Target: carboxypeptidase regulatory-like domain-containing protein from Lacipirellula parvula.

Target sequence: MKNLICKAPARRRTATWLIASGMLLGCGDGHPPLAPVSGVVTFGGKPVETGTIAFHQPGGRSAAGALGPGGAYKLTTFEAGDGALLGTHKVVIDAVRVSGGPPPAKSFADEIKQSQMPQTSAGPTVQRLVPENYASQTSTPLEAEVKSEDNVINFHLKK

Starting minibinder: DVEDEALLEIIAMYSGYIKRRKRYIREIKGLLRNEGDSLSGAERRYLLRGLRFFYRKLRRDYRMRRRYRRRYERRQRAKAAQ

This is the structural model for those sequences.
Amino acid sequence: MKNLICKAPARRRTATWLIASGMLLGCGDGHPPLAPVSGVVTFGGKPVETGTIAFHQPGGRSAAGALGPGGAYKLTTFEAGDGALLGTHKVVIDAVRVSGGPPPAKSFADEIKQSQMPQTSAGPTVQRLVPENYASQTSTPLEAEVKSEDNVINFHLKK
Amino acid sequence: DVEDEALLEIIAMYSGYIKRRKRYIREIKGLLRNEGDSLSGAERRYLLRGLRFFYRKLRRDYRMRRRYRRRYERRQRAKAAQ
Repeated sequence: MKNLICKAPARRRTATWLIASGMLLGCGDGHPPLAPVSGVVTFGGKPVETGTIAFHQPGGRSAAGALGPGGAYKLTTFEAGDGALLGTHKVVIDAVRVSGGPPPAKSFADEIKQSQMPQTSAGPTVQRLVPENYASQTSTPLEAEVKSEDNVINFHLKK
Repeated sequence: DVEDEALLEIIAMYSGYIKRRKRYIREIKGLLRNEGDSLSGAERRYLLRGLRFFYRKLRRDYRMRRRYRRRYERRQRAKAAQ
């Protein structure tokens, strides 16, 4: 059987067992072809630094990533950073956060002092950071093609 | 779903505000009831102004929490209908 070849030489040297492990993972365990996908997202010229991006394809597993500093993202389908399935995807981007309102008072004394002062701020609200149409597969105008290479795909969202 | 997470977060924030406002209202009422004889007229007016303020904020906090709860519930019903 084939186990004699892989086991005997690799056990003697640490570099050899690392190479053998890599070859087994690279043998095409039948997983769909993926390609790395990264990029940046802006809205009105400003980076979208929170929220999610997802790539959807009929009959295929979706890829997703979080938006970070500078609007940067990297897609994951199965294992971190492995990208997306090849082909054309609909792209969904959504970002919503709680914002506004005064900072919390630290004590009863602080808050009762505030009661004696003019009121100048509203309470916190939910704020959409991108238009809602980008957040649904049925309404998104965004598409992207994932090719068999390292894909850098940027999105510049408009009102 | 990032909007659902934001809605749950803001609902929790307003719930915390409500709890704190109720505690401070109880504290002011306790001071007025238990130490009323030792309060100056100015001290009493200060506490009453604070009391009006906390009730006003409490009413707003309830209104805002109800608004965001309704928005969250509508979203859950819409998802269940799909």

All structures and effects described here are computed predictions, not measurements.

## Candidate 1: R60N/Y68F

The R60N/Y68F variant is predicted to associate with the target less readily than the starting design, which remains the reference. In the reference's second helix, Arg60 grazes target residues Ser121 to Gly123, while Tyr68 packs against target Thr125 and Val126 and hydrogen-bonds to the Val126 backbone. The variant has no reliable pose, and neither substitution can be singled out.

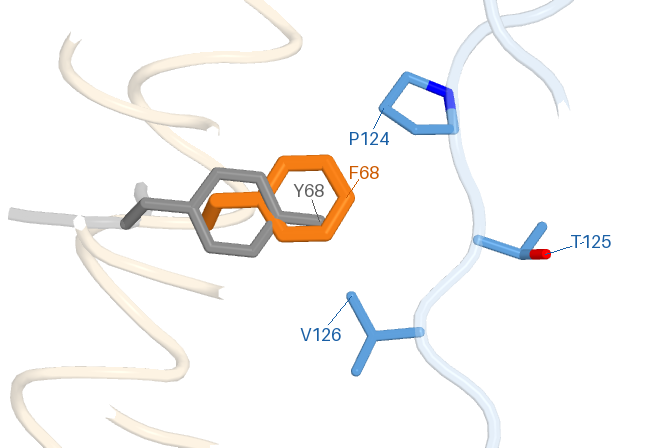
Y68F near target Pro124, Thr125 and Val126, with the old side chain gray, the new one orange and target residues blue. Only one of the repeated predictions is pictured each time, with dashes for its possible hydrogen bonds; the text goes by what most predictions agree on, which may be fewer bonds.

## Candidate 2: A12G

Swapping in A12G is expected to give a stronger binder, and the variant becomes the reference. Position 12, in the first helix, makes no steady target contact as either residue. Elsewhere, binder Tyr17 gains packing on target Pro102, Lys57 hydrogen-bonds to the target Ser121 backbone, and Glu3 approaches the like-charged target Asp94. Any benefit appears indirect, perhaps from a shift in how the helix sits.

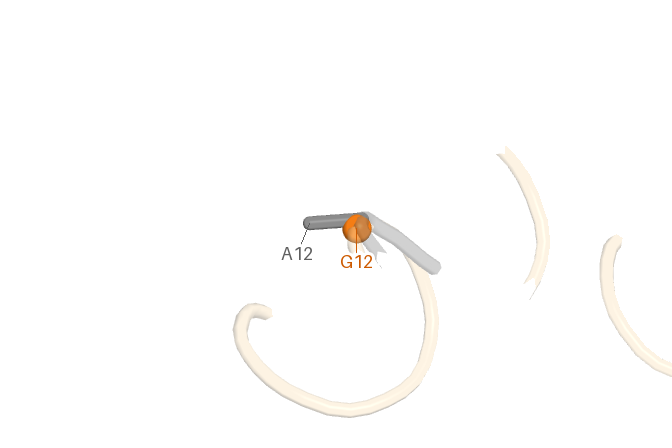
A12G, with no target residue near enough to draw.

## Candidate 3: R21H/Y68R

With R21H/Y68R, modelled engagement of the target is enhanced, and both substitutions are carried forward. In the first helix, His21 replaces a salt bridge to target Glu111 with a hydrogen bond. Arg68 gives up the tyrosine's packing and hydrogen bond and only brushes target Pro124. Packing on target Val126 passes from binder Ile10 to Ala6, and binder Asp1 and Glu3 no longer lie near target Asp94. Reduced repulsion may contribute, but neither substitution is tested alone.

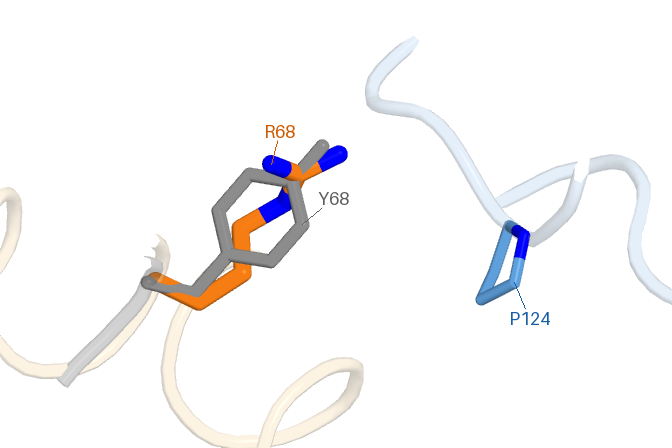
Y68R near target Pro124, with the old binder laid onto the new pose.

## Candidate 4: R49N

For R49N, the prediction is essentially no difference, and the reference stands. Neither Arg49 nor Asn49, in the second helix, touches the target consistently, which probably explains why the charge is dispensable.

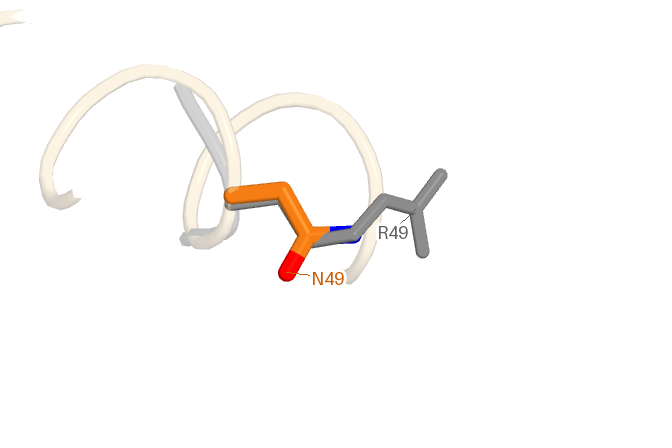
R49N, with no target residue within drawing range.

## Candidate 5: I28Y

Carrying I28Y, the binder is predicted to be much weaker than the reference, and the substitution is dropped. Ile28, in the first helix, packs against Phe108 of the target's helix, whereas the tyrosine variant cannot be placed with confidence. A large ring with a polar tip may not fit where the compact aliphatic side chain does.

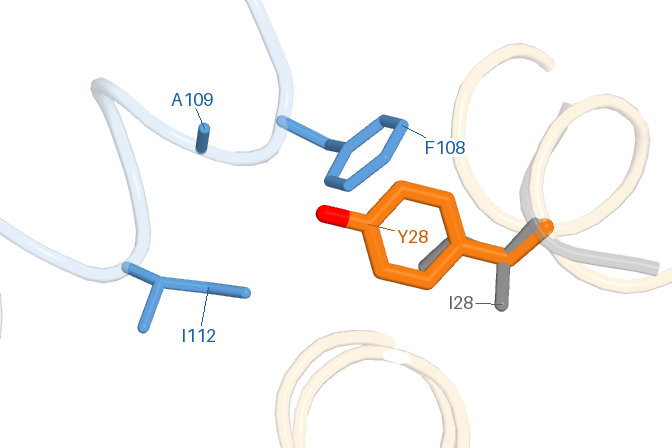
I28Y near target Phe108, Ala109 and Ile112, with the variant laid onto the earlier pose.

## Candidate 6: V2D/E3A

The V2D/E3A variant is expected to associate far less readily and is not retained. Near the binder's N terminus, Val2 packs on target Gly51, Asp94 and Val96. Asp2 keeps Gly51 and Val96 and adds a hydrogen bond to the Val96 backbone, but loses the Asp94 packing. Position 3 touches the target only lightly, before and after. Binder Asp1 also comes close to target Asp94, so acidic groups beside a partly hydrophobic, partly acidic patch are a plausible cost, though the alanine's share is unknown.

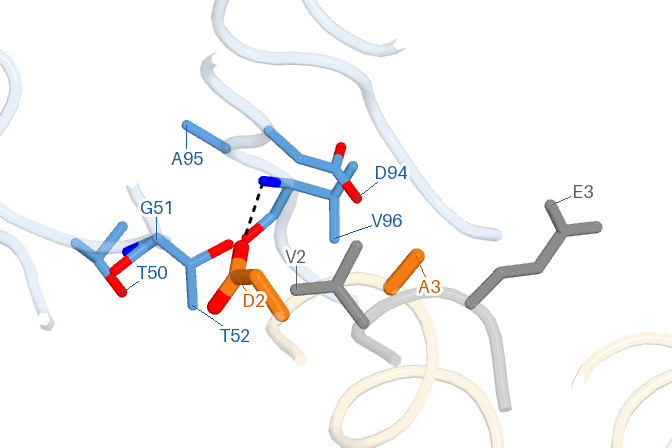
V2D/E3A near target Gly51, Thr52, Asp94 and Val96.

## Candidate 7: G50L

Introducing G50L leaves a weaker predicted binder, so Gly50 stays. This second-helix glycine scarcely reaches target Ile112, while leucine packs on both Ile112 and Phe108. However, binder Tyr46 and Leu47 lose their respective contacts with those residues. The added bulk may displace useful neighbors, a loss that new contacts elsewhere, including a salt bridge from binder Lys57 to target Glu111, do not offset.

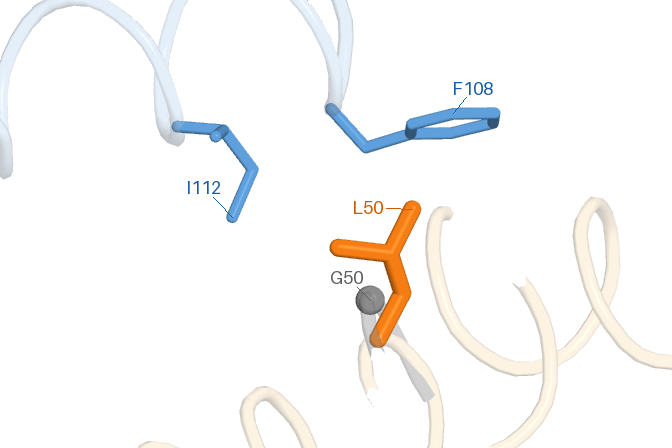
G50L near target Phe108 and Ile112.

## Candidate 8: A6I/R20F

If the binder takes on A6I/R20F, its computed engagement is severely impaired, and the pair is discarded. In the reference's first helix, Ala6 rests on target Val126 and Arg20 forms a salt bridge with target Glu111. No dependable pose emerges for the variant. Isoleucine could crowd the first site and phenylalanine cannot supply the charge at the second, but these effects are not separated.

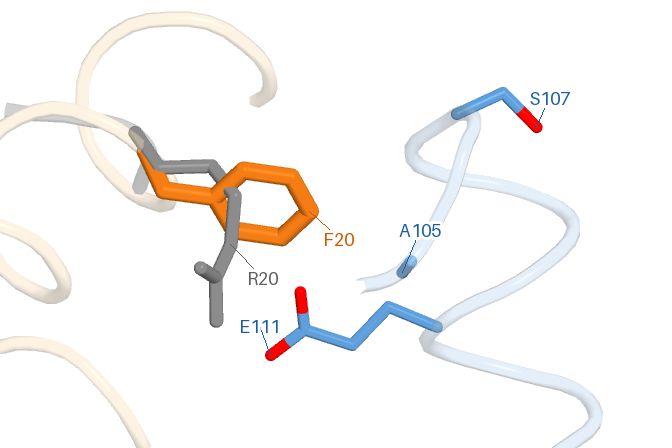
R20F near target Ala105, Ser107 and Glu111, with the variant laid onto the earlier pose.

## Candidate 9: L7M/F53L

The predicted call for L7M/F53L is better, making this variant the reference. Position 7, in the first helix, has no persistent target contact either way. In the second helix, Leu53 packs on target Ile112 and Ser115 as phenylalanine did. Binder Lys57 gains a salt bridge to target Glu111 and Val2 gains packing on target Thr52, although Glu3 again nears target Asp94. The smaller leucine may let the helices settle more favorably, but a contribution from Met7 cannot be excluded.

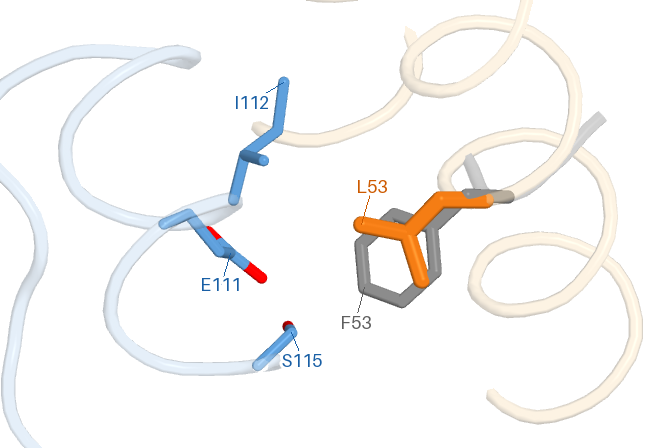
F53L near target Glu111, Ile112 and Ser115.

## Candidate 10: R20Y/Y24H

Bearing R20Y/Y24H, the binder is modelled as far weaker, and the reference is kept. Tyr20 trades the salt bridge with target Glu111 for packing and a backbone hydrogen bond at target Ala105. One helical turn along, Tyr24 packs on target Ser107, Phe108 and Glu111 and hydrogen-bonds to the Ser107 backbone, whereas His24 merely skims Ser107 and Phe108. Binder Glu27 and Leu31 also lose target Phe108, and Phe54 loses target Ile112. Although binder Tyr46 picks up Phe108, the pair appears to loosen the hold on the target's helix.

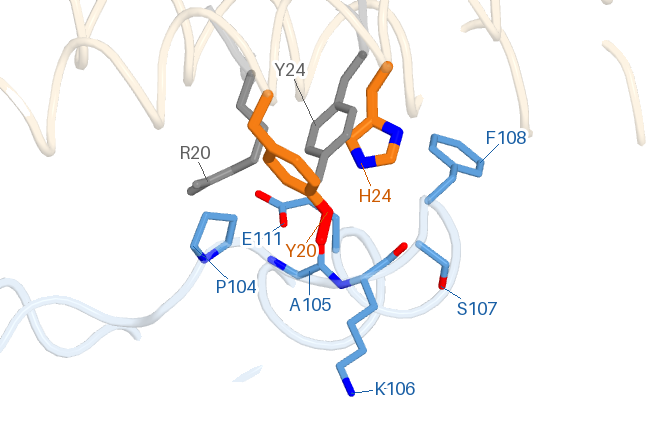
R20Y/Y24H near target Ala105, Ser107, Phe108 and Glu111.

## Candidate 11: E9V/L53D

The E9V/L53D variant is predicted to associate much less readily and is set aside. In the reference, first-helix Glu9 lies against target Val98, and Leu53 against target Ile112 and Ser115. The variant's pose is uncertain. Placing a carboxylate against Ile112 and near target Glu111 is a plausible penalty, but Val9 may also contribute.

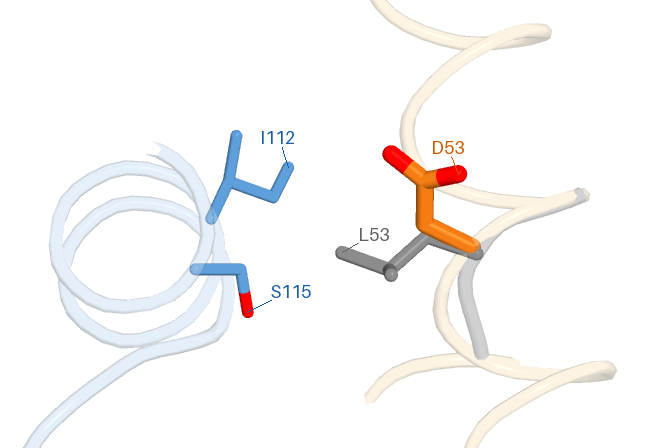
L53D near target Ile112 and Ser115, with the variant laid onto the earlier pose.

## Candidate 12: V2S

Swapping in V2S is expected to weaken binding, so valine is retained. Val2 packs on target Gly51, Thr52, Asp94 and Val96, all of which serine touches only marginally. Binder Asp1 also replaces Glu3 beside target Asp94. Consistent with V2D/E3A, this single substitution suggests that position 2 needs nonpolar bulk.

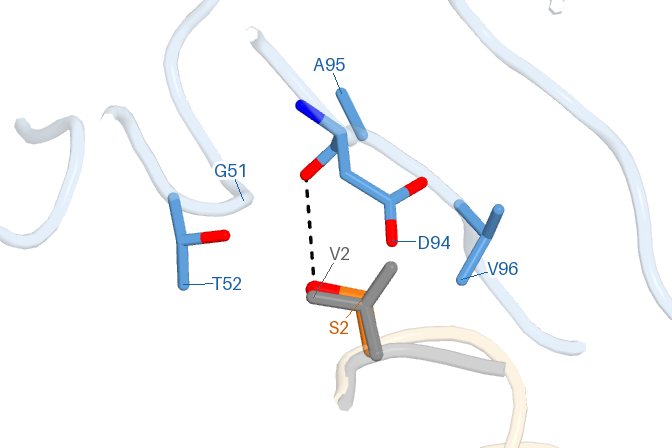
V2S near target Gly51, Thr52, Asp94 and Val96.

## Candidate 13: I10M/Y46H

With I10M/Y46H, predicted engagement is heavily impaired, and neither substitution is kept. First-helix Ile10 packs on target Val98, Pro124 and Thr125, and second-helix Tyr46 on target Ile112. The variant has no trustworthy pose. Flexible methionine and smaller, more polar histidine could each pack less well, so the loss cannot be assigned.

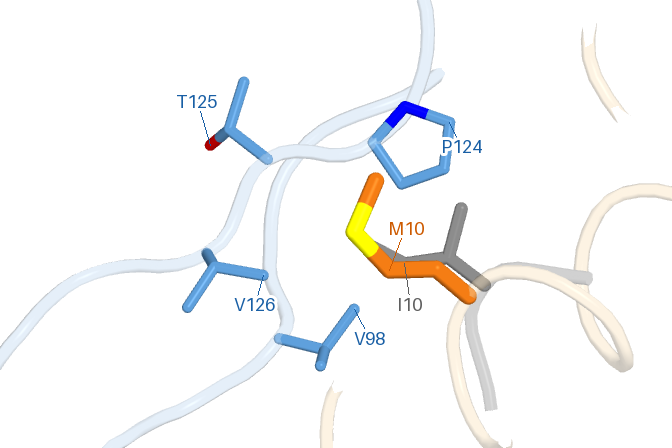
I10M near target Val98, Pro124, Thr125 and Val126.

## Candidate 14: E3D/D61A

For E3D/D61A, the computed call is worse, and the reference is unchanged. Like Glu3, Asp3 forms a salt bridge with target Arg128 while lying near target Asp94. Position 61, in the second helix, has no stable target contact in either form. Binder Lys57 loses a hydrogen bond to target Ser115, but contacts at the substituted positions do not explain the result.

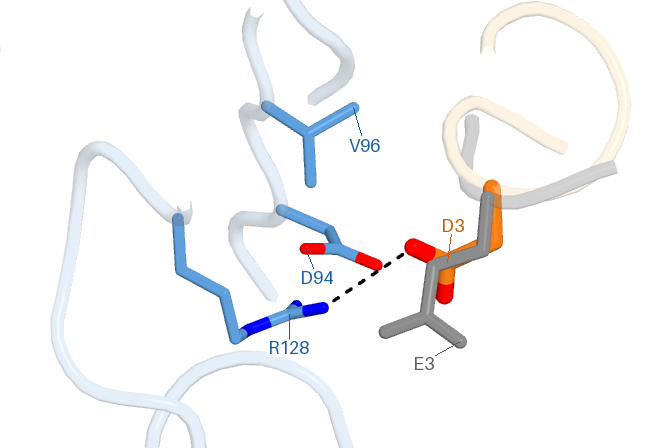
E3D near target Asp94, Val96 and Arg128.

## Candidate 15: Y17R

Carrying Y17R, the binder is predicted to be weaker, and Tyr17 stays. This first-helix tyrosine packs on Pro102 in a target loop, while arginine finds no lasting contact. Binder Arg20 gains packing on target Pro104 and Glu3 leaves target Asp94, apparently without compensating. Aromatic rings often stack well on proline, which may explain the preference.

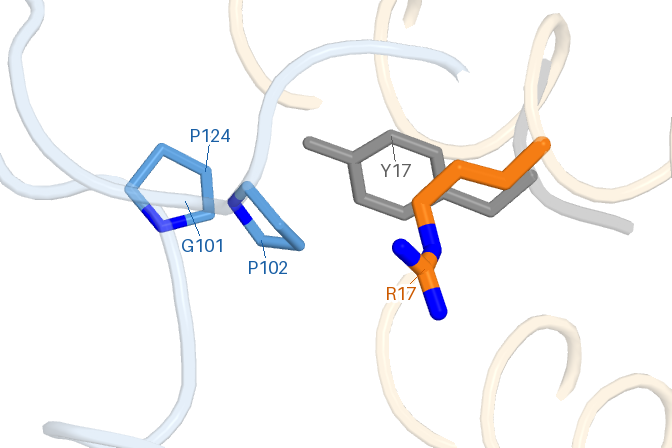
Y17R near target Gly101, Pro102 and Pro124.

## Candidate 16: E27Y/L31H

The E27Y/L31H variant is expected to associate less readily and is not adopted. Glu27 and Leu31, late in the first helix, both pack on target Phe108. Tyr27 keeps that contact but His31 does not, and binder Tyr24 loses its hydrogen bond to the target Ser107 backbone. Poorer nonpolar cover of Phe108 may be responsible, though neither substitution is isolated.

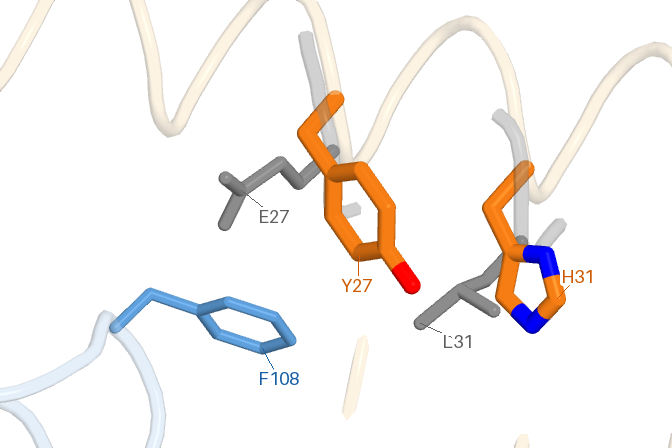
E27Y/L31H near target Phe108.

## Final design

The best design overall is candidate 9, which carries L7M/A12G/R21H/F53L/Y68R. It has a confidently modelled interface and is predicted to bind far better than the starting design.

Final sequence: DVEDEAMLEIIGMYSGYIKRHKRYIREIKGLLRNEGDSLSGAERRYLLRGLRLFYRKLRRDYRMRRRRRRRYERRQRAKAAQ

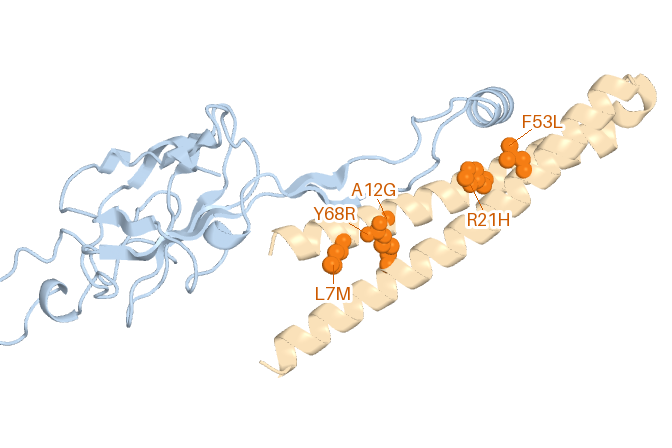
The whole final complex, with the target pale blue, the binder pale orange and side chains that differ from the start as orange spheres.

## What the predictions favor

At the target's helix, the predictions favor closely fitted, largely nonpolar cover of Phe108 and Ile112 by binder Tyr24, Ile28, Leu31, Tyr46, Leu47, Leu53 and Phe54. Target Glu111 is met by cationic or hydrogen-bonding side chains, namely binder Arg20, His21 and Lys57.

Along the target's strands and loops, they favor a nonpolar binder Val2 against target Val96 and its neighbors, and an aromatic Tyr17 on target Pro102. Binder Ala6, Ile10, Met13 and Tyr14 cover the surface formed by target Val98 and Pro124 to Val126. Binder Glu3 pairs with target Arg128, and Arg68 hydrogen-bonds to the target Pro124 backbone in the final model.

Single substitutions argue against added bulk at binder positions 28 and 50, a small polar residue at 2, and arginine at 17. Paired substitutions, less conclusively, argue against acids at 2 and 53, aromatics at 20, and histidine at 24, 31 or 46. An added contact does not guarantee better predicted binding, since it can come at the expense of neighboring ones.